User: The target is an HTH cro/C1-type domain-containing protein from Streptomyces shenzhenensis.

Target sequence: MAEYQADLMRLASAVKARRLELRWSKQRAADEAGVTIVTYRNVEAGRSARETTYAGIDRAFDWAPGTCTAILQGAESPQPAGTVVEGVRYVSPAATSLDAEETIRRVVQDVMIAVLPDATAREISAANETIIETLKRKGVLRAT

Starting binder: NKEVEEVLELMDLQEEIIKTKLPEVVFKYYKSRGASPEFISFKVNMALTIVSEPFKEEVKKFLEKAKEENN

Backbone model:
Amino acid sequence: MAEYQADLMRLASAVKARRLELRWSKQRAADEAGVTIVTYRNVEAGRSARETTYAGIDRAFDWAPGTCTAILQGAESPQPAGTVVEGVRYVSPAATSLDAEETIRRVVQDVMIAVLPDATAREISAANETIIETLKRKGVLRAT
Amino acid sequence: NKEVEEVLELMDLQEEIIKTKLPEVVFKYYKSRGASPEFISFKVNMALTIVSEPFKEEVKKFLEKAKEENN
């Protein structure tokens, strides 16, 4: 069991490091993984979890299926999963602001106009929508 | 305050995602038009600099609002 505690601490460190790399709150990570905040906190505290919890974390973190389990078995680094097709929606206090999306649209548009002076309105709008949709897919803006 | 920290973290996440996507848009636009790597780098850096200031202002606004509510 001493070796299993070291393995659990290694997984906890890797999970925490990835969450911070994604710049997600613990609540956001739990939501993306499809687990409760309590369950997610237990994983970051070096406690064991069910296989379904690890599968959810693998998907949420864009890791290859089985990555959490592999780390528990001695793997030193996560395996990328490739492109994530669909994210879990999450409503946050900032994402529920009526003007949060409009503010972001205006900021992005102003940057694009300044940096791409010859771009058409259609090109600017398409790029803006891509950024907005990415934010919604990542759960940092309220999805419609 | 835990709620305040979560909102600040969310705002950081929004800014970070935008700062990842903006370089991709700028690079694609100018590379297809034959711009040099140096010019593209200049435009990417300009975009990242310009986008940072509005997020600083939004953070300031949020913190001032939070102070007023915690009198």

Expert: All structures and outcomes here are computed predictions, and none has been tested by experiment.

User: What does Gln14Ile do to the binder?

Expert: It ranks far worse, and no reliable placement is found. Gln14, in the first helix, lies against target Ile104 and Val140 and hydrogen-bonds to the Val140 backbone. Isoleucine's side chain cannot form that bond, which may explain the loss.

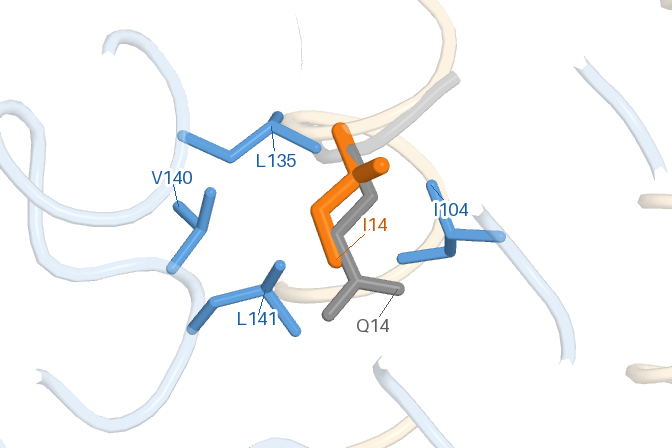
Gln14Ile overlaid on the earlier pose near target Ile104, Leu135 and Val140, with the old side chain gray, the new one orange and target residues blue. Only one of the repeated predictions is pictured each time, with dashes for its possible hydrogen bonds; the text follows the consensus of the predictions, so the two can differ.

User: And Glu9Lys + Gln14Ile?

Expert: The modelled interaction is weaker than the parent sequence's. Ile14 touches target Ile104, Leu135 and Val140 without the hydrogen bond, and binder Ile18 and Leu22 lose some packing. Position 9 has no stable contact either way, leaving the milder drop unexplained.

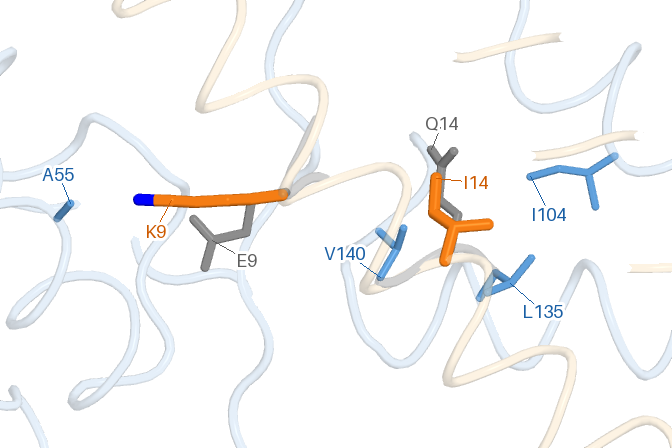
Glu9Lys + Gln14Ile, with target Ile104, Leu135 and Val140.

User: What about Ile18Val?

Expert: This design ranks better and becomes the parent sequence. Ile18 rests against target Val108 and Leu135, whereas valine only grazes them, along with Ile104 and Ile131. Binder Val25 gains contact with target Met112, so the smaller side chain may let the helix settle more comfortably.

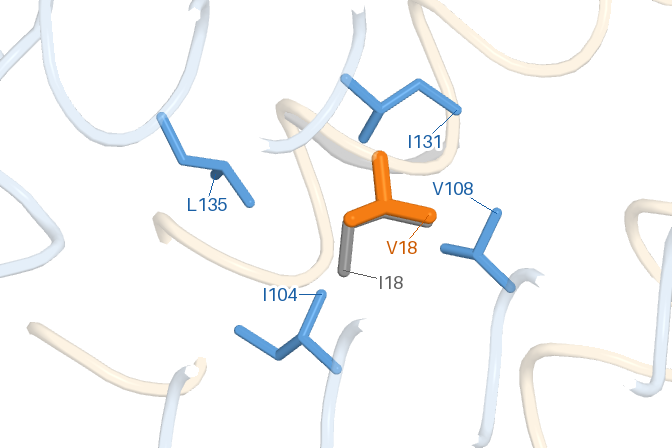
Ile18Val among target Ile104, Val108, Ile131 and Leu135.

User: How does Leu13Ala + Ile17Val + Pro23Gly + Lys65Arg fare?

Expert: The predicted effect is positive, and all four swaps carry forward. Ala13 still touches target Val140, while Val17 keeps Leu135 and Lys138 and trades Val140 for Thr134. The binder shifts, bringing its Leu22 against target Val108. Positions 23 and 65 make no lasting contact, and no single swap can be credited.

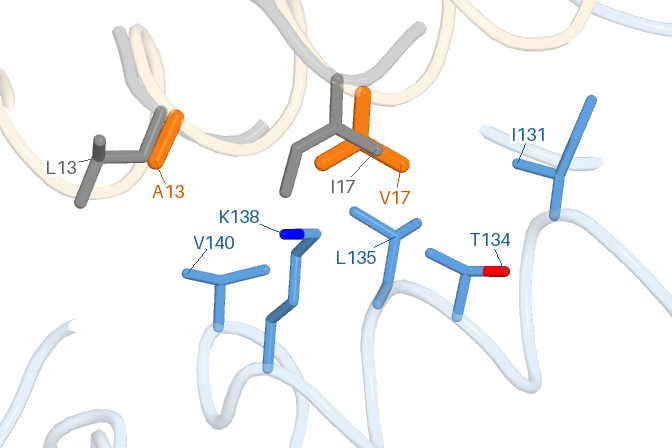
Leu13Ala and Ile17Val beside target Thr134, Leu135, Lys138 and Val140.

User: What happens with Lys21Val?

Expert: It ranks worse. Lysine's long hydrocarbon stem lies across target Ile131 and Thr134, while valine meets Thr130 and Ile131. The pose moves and binder Gln14 loses target Ile104, suggesting that lysine's reach helps position the helix.

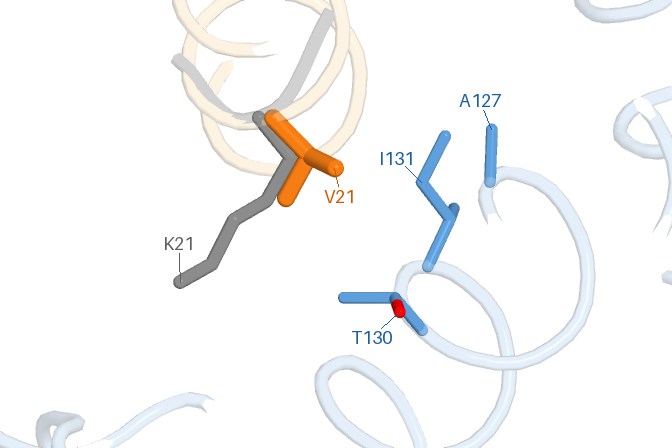
Lys21Val near target Ala127, Thr130 and Ile131.

User: And Glu6Val + Ala13Arg?

Expert: The ranking is essentially unchanged, so the parent sequence stays. Despite a shift in pose, Arg13 touches target Val140 as alanine does, and position 6 has no persistent partner. Position 13 appears tolerant of both size and charge.

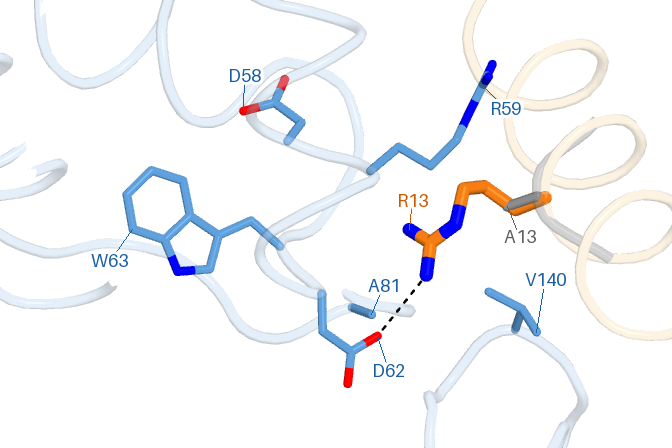
Ala13Arg with target Asp58, Asp62 and Val140.

User: What comes of Arg33Lys + Ala47Arg?

Expert: The predicted effect is strongly negative, with no dependable pose. In the parent sequence, Arg33 only brushes target Glu123, while Ala47, in the second helix, sits against target Val115. A long, charged arginine could crowd that hydrophobic contact, though the swaps are not tested separately.

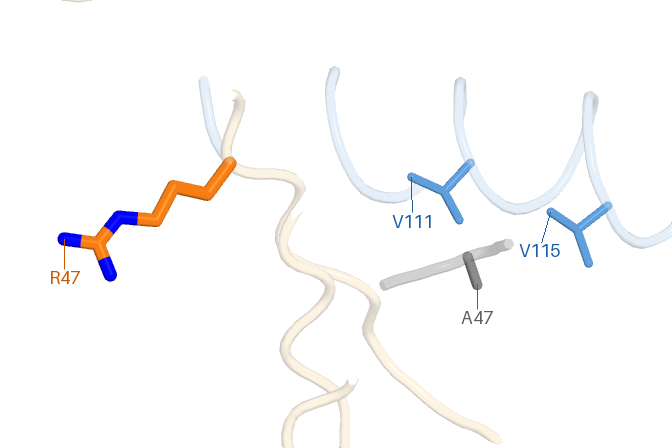
Ala47Arg overlaid on the earlier pose beside target Val111 and Val115.

User: How about Lys2Arg + Leu10Arg + Leu22Phe + Glu58Leu?

Expert: This ranks much worse, and the complex cannot be modelled with confidence. In the parent sequence, Leu10 touches target Val91 and Val140, Leu22 nestles among Val108, Val111, Met112 and Ile131, and Glu58 meets Thr103. Lys2 has no regular partner. Added charge at 10 or bulk at 22 could be responsible, but the cause is unresolved.

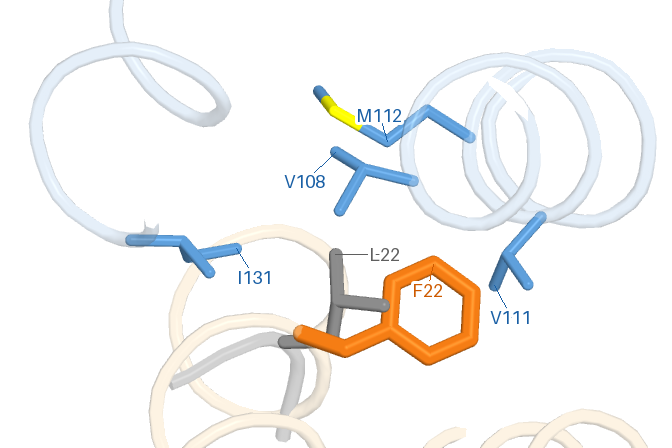
Leu22Phe overlaid on the earlier pose among target Val108, Val111, Met112 and Ile131.

User: What does Pro54Ala change?

Expert: The predicted effect is neutral, and the swap is not kept. Both residues touch target Val107 from the second helix, although the pose shifts. That contact does not seem to need proline's ring.

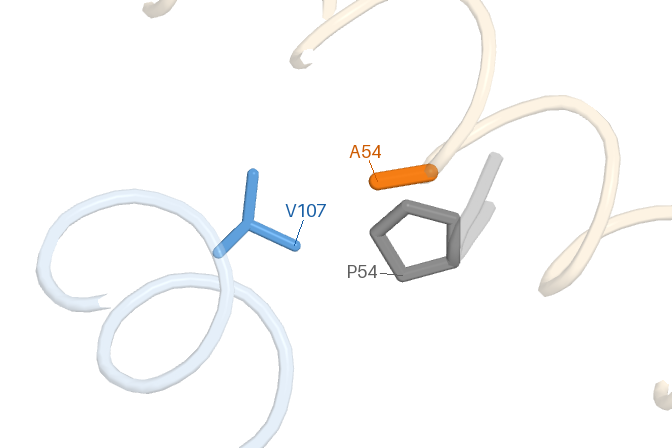
Pro54Ala next to target Val107.

User: And Lys43Tyr?

Expert: The modelled interaction gets far weaker, and no convincing pose emerges. Lys43, in the second helix, lies along target Val115. A broad, rigid ring may not fit where the slender, flexible lysine does.

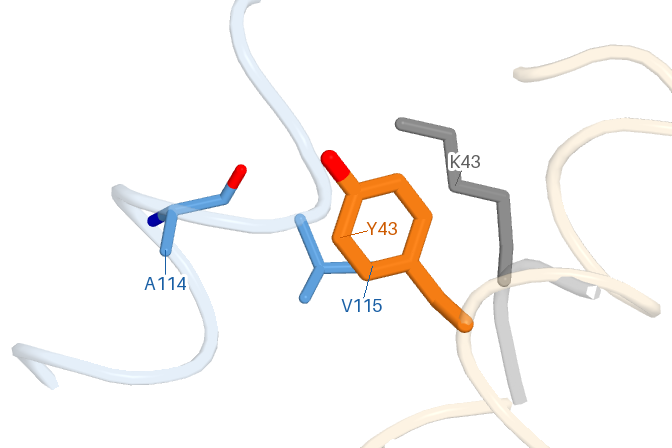
Lys43Tyr overlaid on the earlier pose near target Ala114 and Val115.

User: Where does Val25Ile + Tyr30Leu land?

Expert: It ranks better, giving a new parent sequence. Val25 only skims target Met112, Leu116 and Ala127, while the larger isoleucine settles against Ala127 and Ile131. Leu30 keeps the contact with target Leu116 but loses tyrosine's hydrogen bond to the Val115 backbone. In the shifted pose, binder Lys43 bonds to that backbone instead. Fuller hydrophobic packing plausibly helps, though the credit belongs to the pair.

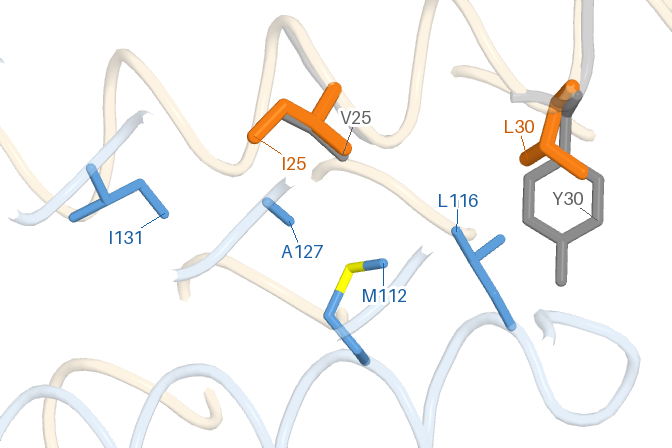
Val25Ile + Tyr30Leu with target Met112, Leu116, Ala127 and Ile131.

User: What about Leu22Gly + Tyr29Met?

Expert: The design ranks far worse and has no trustworthy placement. Glycine removes the side chain that fills the target patch around Val111, Met112 and Ile131, and can also loosen a helix. Methionine replaces a tyrosine that touches target Leu116 and Ala119 and hydrogen-bonds to the Ala119 backbone. Either loss could matter.

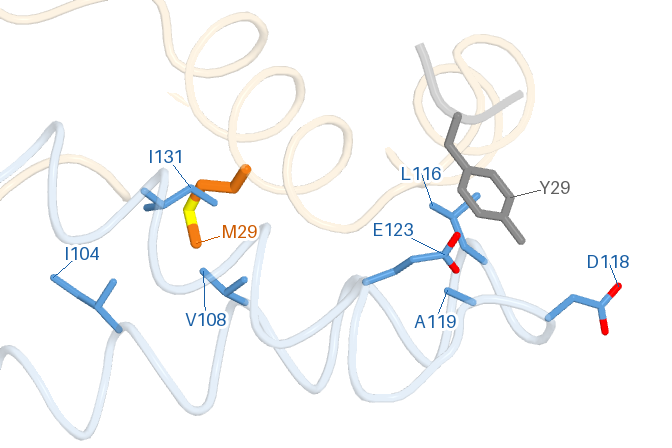
Tyr29Met overlaid on the earlier pose near target Leu116, Asp118 and Ala119.

User: And Asn1Ser + Ile50Leu?

Expert: The modelled interaction gets stronger, and both swaps join the parent sequence. The terminal residue makes no stable contact, and position 50 touches target Val111 before and after, with a shift in pose. Leucine generally suits helices better than isoleucine, but the contacts do not explain the gain.

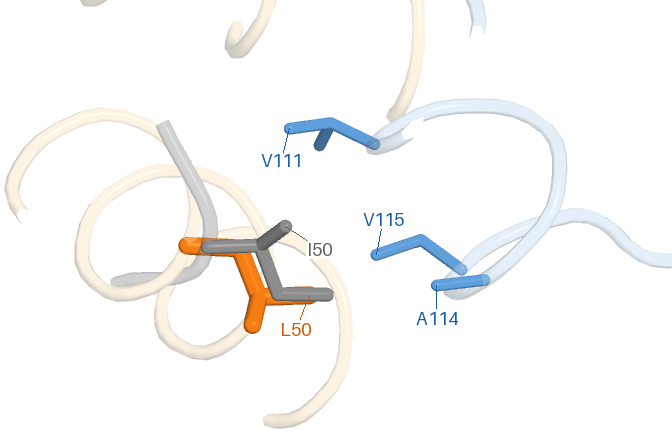
Ile50Leu near target Val111, Ala114 and Val115.

User: What is the result of Val18Tyr + Pro54Met?

Expert: The predicted effect is large and negative. Tyr18 presses against target Ile104, Val107 and Ile131, and Met54 reaches Val111 as well as Val107. As the binder moves, its Tyr29 gains target Glu123, but Gln14 loses Ile104, Ile25 loses Ile131 and Glu58 loses Thr103. The added bulk may pry other contacts apart, and the benefit of shrinking position 18 earlier makes tyrosine the likelier cause.

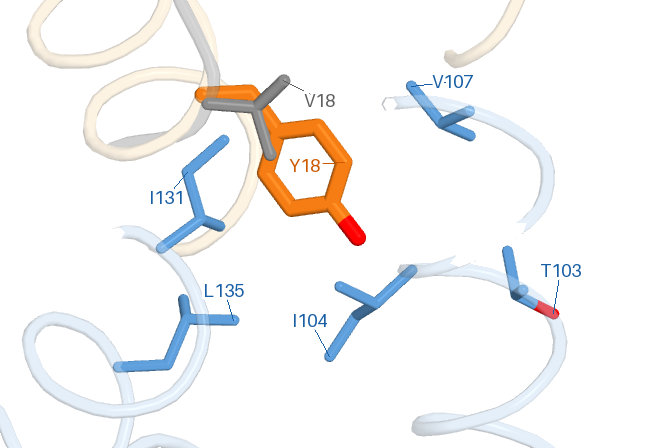
Val18Tyr among target Ile104, Val107, Ile131 and Leu135.

User: How does Pro54Arg compare?

Expert: It ranks about level with the parent sequence, which is retained. Arginine keeps target Val107 and adds a salt bridge to Asp110 in a shifted pose. That pairing may gain little because both charges are already well satisfied by water.

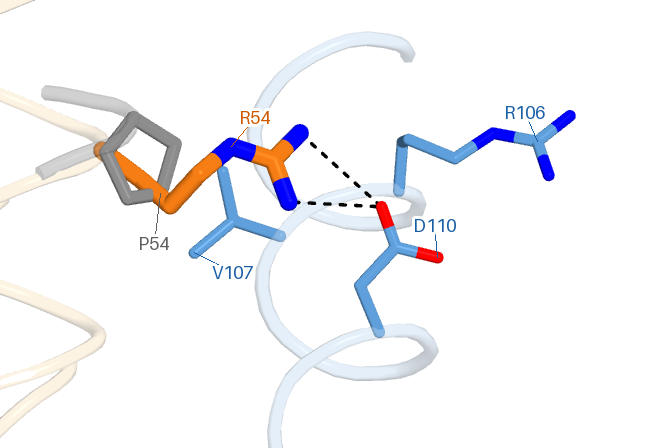
Pro54Arg beside target Arg106, Val107 and Asp110.

User: What about Val7His + Val17Phe + Val18Pro + Glu69Ala?

Expert: The modelled interaction weakens sharply, leaving no credible pose. Phenylalanine adds bulk where Val17 meets target Thr134, Leu135 and Lys138, and proline could kink the helix where Val18 lightly faces the hydrophobic patch. Val7 and Glu69 have no consistent target contact in the parent sequence. The individual effects cannot be separated.

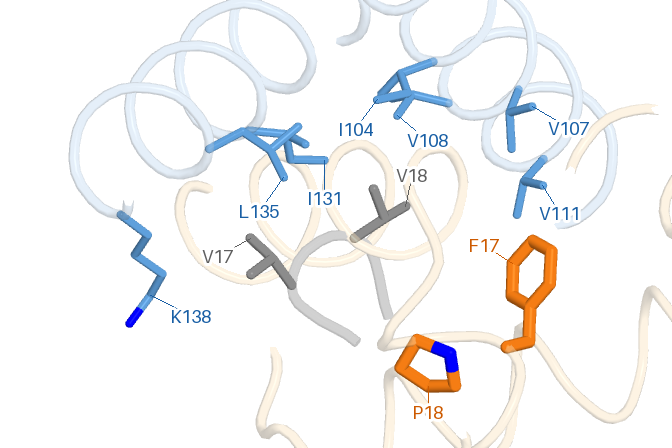
Val17Phe and Val18Pro overlaid on the earlier pose near target Val108, Ile131, Leu135 and Lys138.

User: And Lys43Arg + Phe62Asp?

Expert: This ranks worse and is not adopted. Arg43 keeps the hydrogen bond to the target's Val115 backbone but loses lysine's packing there, and in the altered pose binder Glu58 leaves target Thr103. Position 62 has no steady partner on the target, though replacing an aromatic ring with a charge might disturb the binder's own fold.

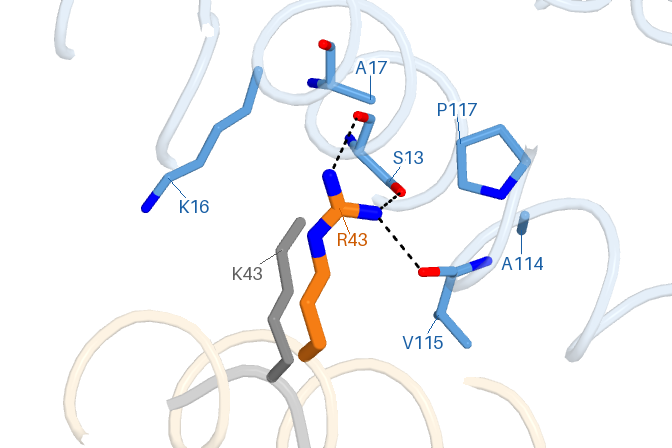
Lys43Arg near target Ala114, Val115 and Pro117.

User: Which design is best overall, and what does this target want?

Expert: The best carries Asn1Ser + Leu13Ala + Ile17Val + Ile18Val + Pro23Gly + Val25Ile + Tyr30Leu + Ile50Leu + Lys65Arg. It ranks far better than the start, with a confidently predicted interface.

Final binder: SKEVEEVLELMDAQEEVVKTKLGEIVFKYLKSRGASPEFISFKVNMALTLVSEPFKEEVKKFLERAKEENN

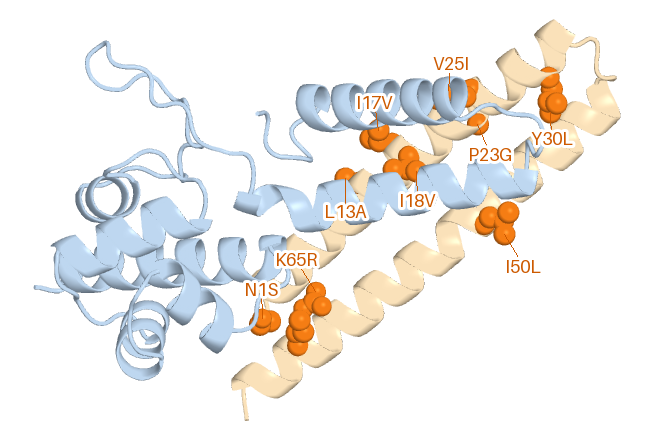
The final complex, with the target pale blue, the binder pale orange and side chains that differ from the start as orange spheres.

The predictions favor two helices presenting mostly small or medium hydrophobic side chains to a largely nonpolar surface. On the binder's first helix, Leu10 covers target Val140, Val17 meets Leu135, Leu22 and Ile25 flank Ile131, and Val26 and Leu30 touch Leu116. Position 18 does best with a small valine. On the second helix, Met46 and Ala47 meet target Val115, while Leu50 and Val51 cover Val111.

They also favor keeping binder Gln14, Tyr29 and Lys43, which combine packing with hydrogen bonds to the target backbone at Val140, Ala119 and Val115 respectively, and the long Lys21 across target Ile131 and Thr134. Binder positions 13 and 54 appear permissive, and a salt bridge from 54 brings no predicted gain.

The clearest swaps to avoid are isoleucine at 14, valine at 21 and tyrosine at 43. Aromatic rings at 17, 18 or 22, arginine at 10 or 47, proline at 18, glycine at 22 and methionine at 29 also look unfavorable, though that evidence comes only from combined swaps.